The target is a universal stress protein from Desulfopila sp. IMCC35006: MIRRGIPMKNIQRIVVGIDFSDYSPKILEYASWVAENNSAEIVAVNVINQTRIEEVAADLNDEHFTSEVVQKFIQDETQKRQQQLTELLPQWVSAEVSFRTVVKNGIPYEQILQVVDDEKADILVISSRGRTNFQDYMFGTTAEKIFRHSPISVLSCNLL

The starting design is a 63-residue minibinder: DEDDKDSYYRARIFLNPEKKTFTVEIIRYNADGERLKIEKTEESDDLNELYKFVQEFRKEVGQ

The predicted pose of the binder on its target:
């Protein structure tokens, strides 16, 4: 059916979910290959998990003003993760592929899907399975929630 | 076929790195988010063909 004369969009924008796990380099490699074949742009997204933010807030609740300290944590963590993405992507994304980086905070699957909507992404790339990172539980249960809720096709890499 | 008005479809694509092929599964869910069945499966070495396959399916079902 896809070969009929119905107007179709090509893949022009790819969102890639990055949790800095051992799977992130290979996911970027596959996303780069897809982007290169389509002259598409990559948007790499990382999410500062709401659970981590809540842990910081809980540690401060009885002894310190929490709002300003939590906000500084988010700002510092955002800057750190932005730098990590900027260092990681050129190692695995072809020089011919344009990319951008985004750091969000909140519930991972919700924030990833928000970026998909904001960027008008054509496809979302994530790891399908893997060991849960102690600091971030991004892939595993996050992948299941993405599969349930994503309005666009999800490329999940079956690695390892 | 289940004609649940509130059911919905999701597409996931798997990469087989040994074969360098992709497989799409279009999965039907009920309104409670329970997986009902794999509605369609297609394989290709061209991701764009599978992307378009999903677009056509969504158009056919009004989603």
């Amino acid at each position: 059916m896809i070969r009929r004369g119905i107007p179709m969009k090509n893949i022009q924008r790819i969102v890639v979910g990055i949790d800095f796990s051992d799977y992130s380099p290979k996911i970027l490699e596959y996303a780069s290959w897809v982007a290169e074949n389509n002259s598409a742009e990559i948007v790499a997204v990382n999410v500062i998990n709401q659970t981590r933010i809540e842990e910081v807030a809980a540690d401060l609740n009885d002894e310190h003003f929490t709002s300003e300290v939590v906000q500084k944590f988010i700002q510092d963590e955002t800057q750190k993760r932005q730098q990590q993405l900027t260092e990681l992507l050129p190692q695995w994304v072809s020089a011919e592929v344009s990319f951008r980086t985004v750091v969000k905070n909140g519930i991972p699957y919700e924030q990833i899907l928000q970026v998909v909507d904001d960027e008008k992404a054509d496809i979302l790339v994530i790891s399908s399975r893997g060991r849960t990172n102690f600091q971030d539980y991004m892939f595993g249960t996050t992948a299941e929630k993405i599969f349930r809720h994503s309005p666009i096709s999800v490329l999940s890499c079956n690695l390892l | 076929d289940e004609d649940d008005k509130d059911s919905y479809y999701r597409a996931r694509i798997f990469l087989n790195p040994e074969k360098k092929t992709f497989t799409v599964e279009i999965i039907r869910y009920n309104a409670d988010g329970e997986r009902l069945k794999i509605e369609k499966t297609e394989e290709s070495d061209d991701l764009n063909e599978l992307y378009k396959f999903v677009q056509e399916f969504r158009k056919e079902v009004g989603q």

The binder's first strand pairs with the target strand at V154 and S156. On the target, this site is flanked by helical residues, including Y30, W33, F147 and R148, and by loops around I11 and D122 that meet the binder's helix. All structures and binding effects are computed, not measured. Each mutant is compared with the baseline, the best design so far.

Put simply, R12S with E49Y is predicted to make the binder hold the target less tightly. The mutant has no reliable pose. Serine is probably too short to reach target F147 as R12 does from the first strand, although the replacement at E49, a helix residue without steady target contact, may contribute.

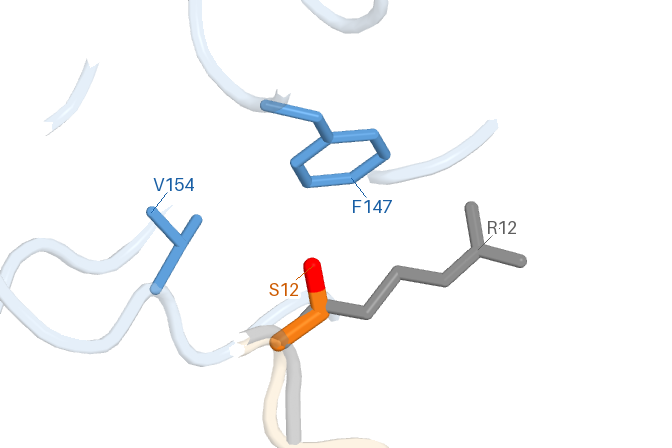
R12S overlaid on the earlier pose near target F147 and V154, with the old side chain gray, the new one orange and target residues blue. Each close-up shows one of several predicted models, with close polar atoms joined by dashes; only those that persist from model to model count as bonds in the text.

Taken as a whole, the R10Q/F53W mutant is predicted to bind less tightly than the baseline. Its placement is uncertain. In the first strand, R10 hydrogen-bonds to the backbone of target R148 and S150, which shorter, neutral glutamine may do less well. Helix residue F53 has no steady target contact, but its replacement cannot be discounted.

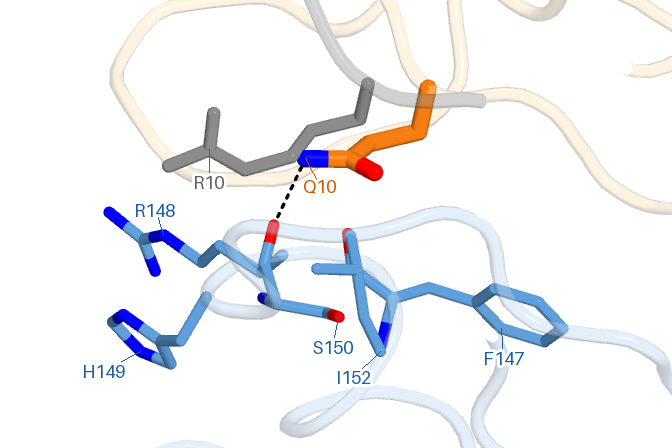
R10Q near target R148, H149 and S150.

Introduce N48F and F53Y, and the result is a weaker predicted binder. No dependable pose emerges. Phenylalanine cannot make the hydrogen bond from helix residue N48 to target N38, though the effects of the two replacements are not separable.

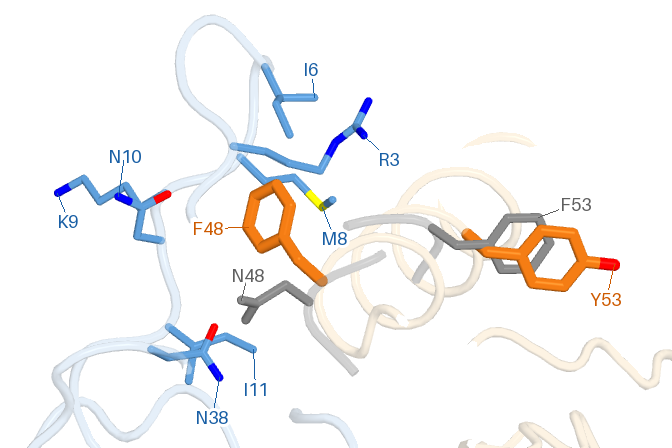
N48F and F53Y with target N10, I11 and N38.

For A11L with Y51H, computed binding is weaker than that of the baseline. The pose is again unresolved. Binder A11 pairs through its backbone with target V154, where leucine might crowd the strands. On the helix, Y51 rests against target I11 and D122 and hydrogen-bonds to the latter.

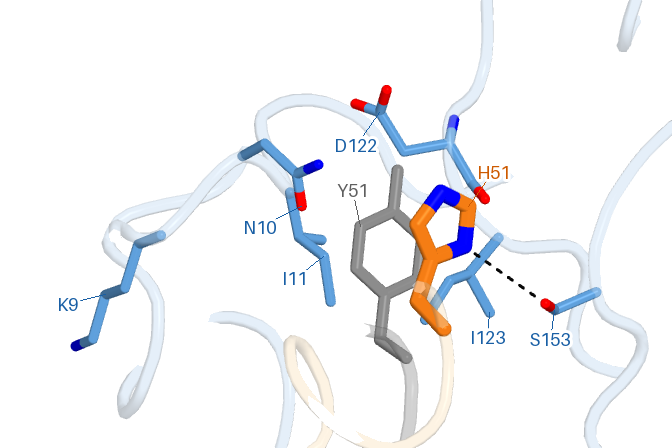
Y51H near target I11 and D122.

The D4Y/Y51H mutant far outperforms the baseline in predicted binding. Both replacements are carried forward. Loop position 4 has no steady target contact before or after. H51 stays against target I11 and D122 without tyrosine's hydrogen bond, while binder N48 gains contacts with target N10 and the I11 backbone. The smaller ring may let the helix settle differently, but neither replacement is tested alone. The result also suggests that A11L was the liability in the preceding mutant.

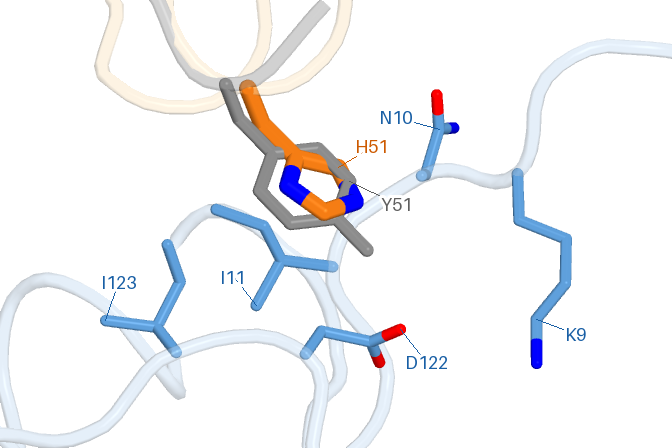
Y51H among target K9, N10, I11 and D122.

F14W with G33I registers as a predicted regression from the baseline. In the first strand, tryptophan turns marginal contacts into packing against target S156 and N158, while loop position 33 loses its faint contact with target R148. The added packing yields no net benefit, perhaps because isoleucine restricts a loop that needs glycine's flexibility.

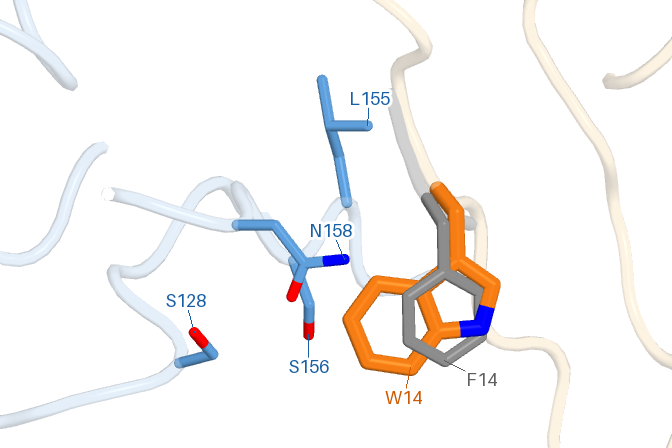
F14W near target L155, S156 and N158.

In short, F22S is expected to loosen binding. From the second strand, F22 lies against target W33, V34 and L155, whereas serine makes no steady contact. This hydrophobic patch appears to need a large nonpolar partner.

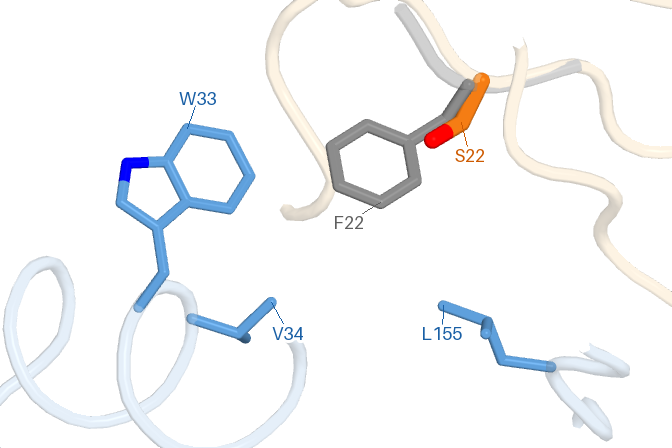
F22S facing target W33, V34 and L155.

Taken alone, N48Q is predicted to give tighter binding than the baseline. It is carried forward. The baseline's asparagine hydrogen-bonds to target N10 and the I11 backbone. Glutamine keeps the backbone bond, bonds to target N38 in place of N10, and packs against all three. Its extra methylene plausibly helps the amide span this polar region.

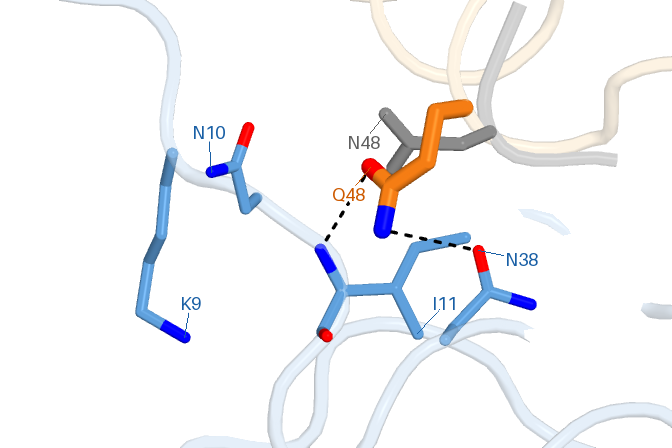
N48Q among target N10, I11 and N38.

Introduce K20G, and the binder ends up weaker in the model. K20, in the second strand, lies against target W33, and glycine loses that contact, as does binder L15. Lysine's aliphatic stem probably helps cover the ring, and glycine may also destabilize the strand.

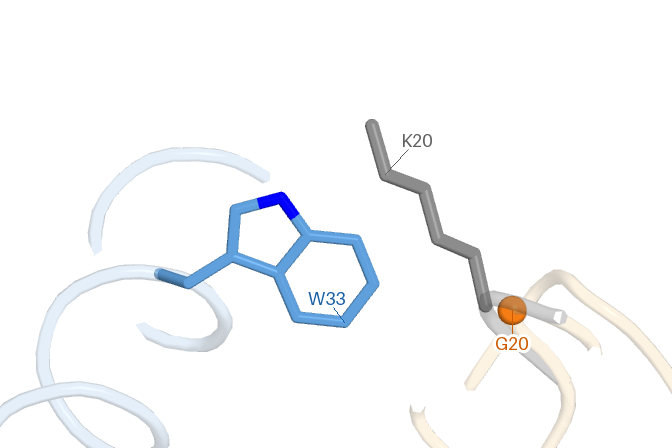
K20G beside target W33.

For R12N, predicted binding falls below that of the baseline. Both side chains touch target F147, so the contacts alone do not explain the decline. A short polar amide may suit the aromatic surface less well than arginine's long stem.

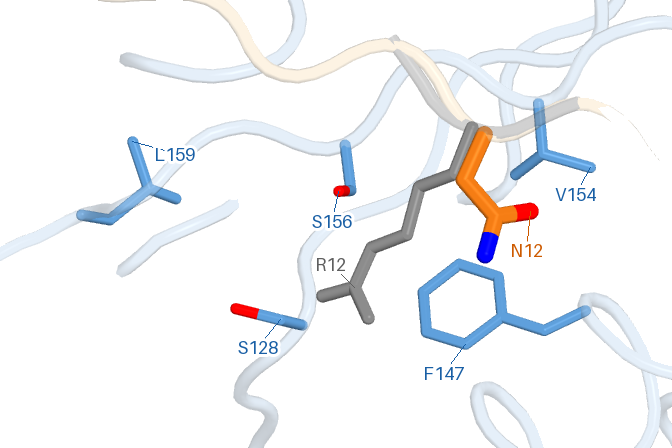
R12N near target F147, V154 and S156.

The R12W/H51V mutant greatly underperforms the baseline in computed binding. It cannot be placed reliably. Tryptophan may be too bulky beside target F147. Valine, meanwhile, has no polar group to reproduce the hydrogen bond that H51 makes in this baseline to the backbone of target K9. Either could be responsible.

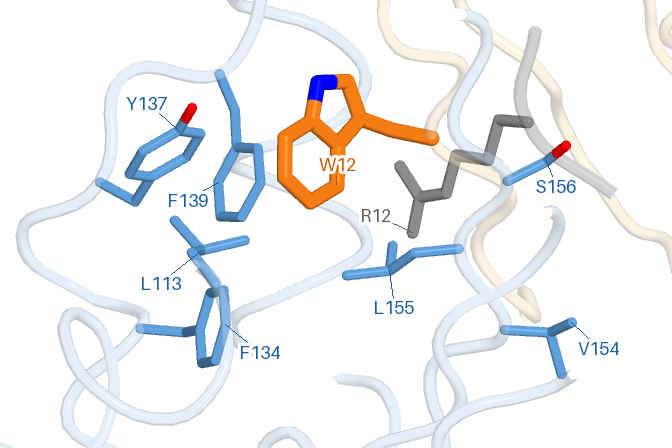
R12W near target F134, Y137, F139 and V154.

Q48I marks a large predicted regression from the baseline. Isoleucine touches only target N38, giving up glutamine's hydrogen bonds and its packing against target N10 and I11. Together with the earlier N48F mutant, this suggests that the position needs hydrogen bonding more than hydrophobic bulk.

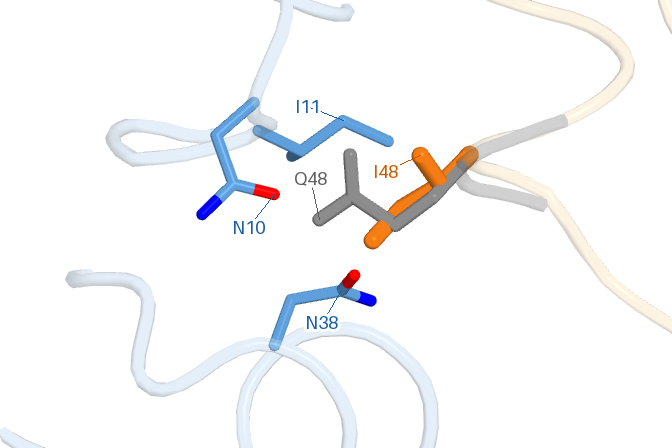
Q48I near target N10, I11 and N38.

Put simply, L47Q with H51R is predicted to make the binder hold on far less tightly. No convincing pose is found. Glutamine puts a polar group where L47 meets hydrophobic target I11, and arginine may be too long for the space H51 occupies beside target N10, I11 and D122. The contributions of the two helix replacements are unknown.

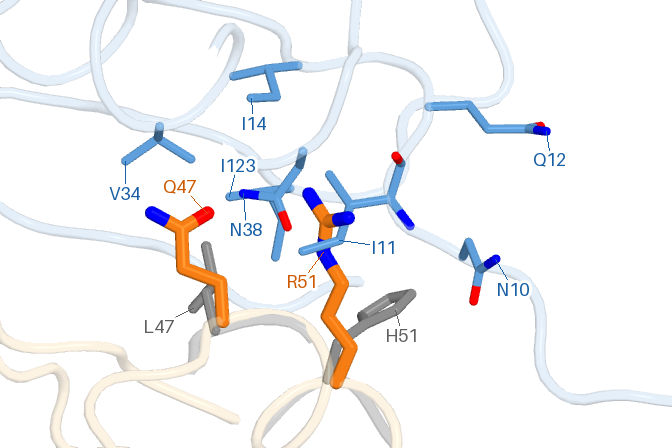
H51R and L47Q overlaid on the earlier pose near target N10, I11, V34 and I123.

Taken as a whole, the I13V/F14H mutant is expected to bind about as tightly as the baseline. It is not retained. V13 loses contact with target S153 but preserves the backbone bonds to target V154 and S156 and the packing on L155. Position 14 only grazes the target with either ring. The intact strand pairing probably accounts for the tolerance.

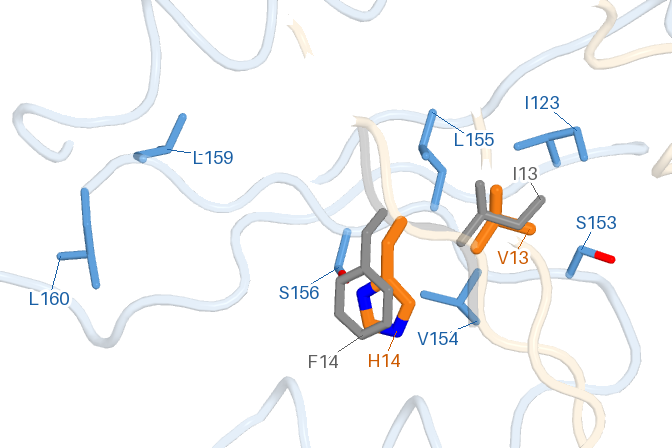
I13V and F14H along target S153, V154, L155 and S156.

Introduce R12I and N16D, and the result is a far stronger predicted binder. Both replacements are carried forward. Isoleucine keeps the contact with target F147, and position 16, further along the strand, has no steady target contact in either form. Elsewhere, binder R35 gains a salt bridge to target E144, and binder L47 regains target V34. A branched aliphatic side chain plausibly suits both the strand and the aromatic surface, but N16D may share the credit.

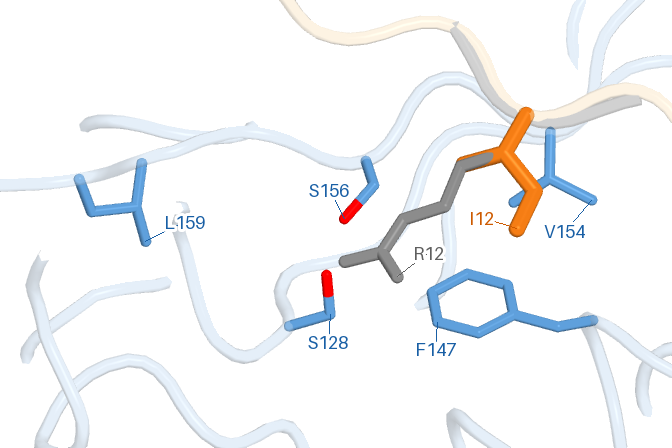
R12I near target F147, V154 and S156.

For I12Y, computed binding is far weaker than that of the baseline. Isoleucine's packing on target F147 gives way to an uncertain pose. As with the tryptophan mutant, a large ring may not fit here.

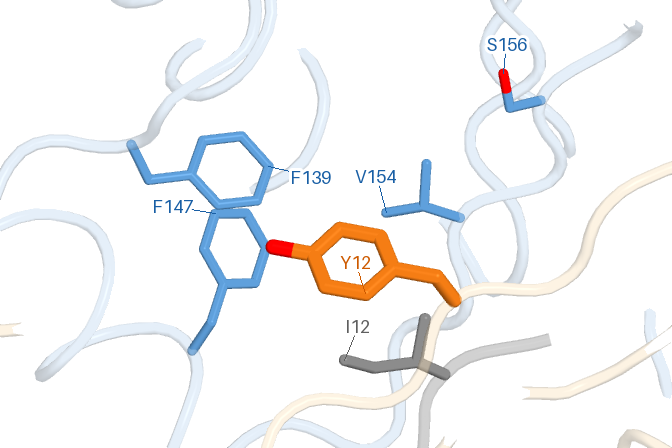
I12Y near target F139, F147 and V154.

The best design overall carries D4Y, R12I, N16D, N48Q and Y51H. Its interface is modelled with confidence, and its predicted binding is far better than that of the starting design.

The final sequence is: DEDYKDSYYRAIIFLDPEKKTFTVEIIRYNADGERLKIEKTEESDDLQELHKFVQEFRKEVGQ

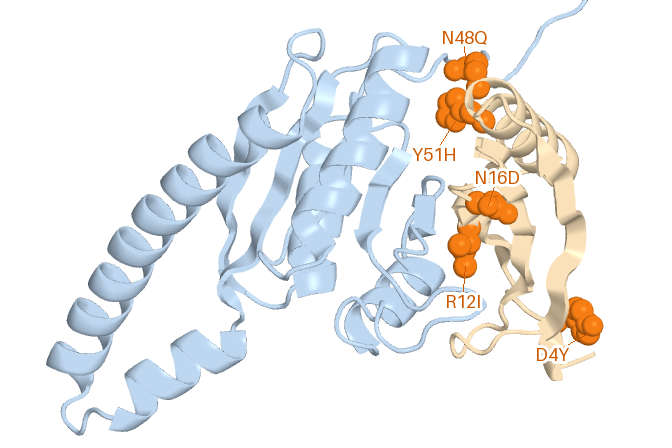
The final complex, with the target pale blue, the binder pale orange and side chains that differ from the start as orange spheres.

For this target, the predictions favor a binder strand that pairs through positions 11 and 13 with target V154 and S156, probably with a small side chain at 11. Position 12 appears to prefer a medium-sized aliphatic residue against target F147, over short polar groups or large rings. Binder F22 and the stem of K20 cover the hydrophobic patch around target W33, and truncating either is disfavored. The best design also keeps R10 bonded to the backbone of target R148 and S150, and R35 paired with target E144, although neither is tested in isolation.

On the binder's helix, the predictions favor glutamine at 48, hydrogen-bonding to the target's N10–I11 loop, and disfavor a nonpolar residue there. With less certainty, because the evidence comes from paired replacements, they favor leucine at 47 against target I11 and V34, and a compact polar histidine at 51, rather than valine or arginine, beside the backbone of target K9.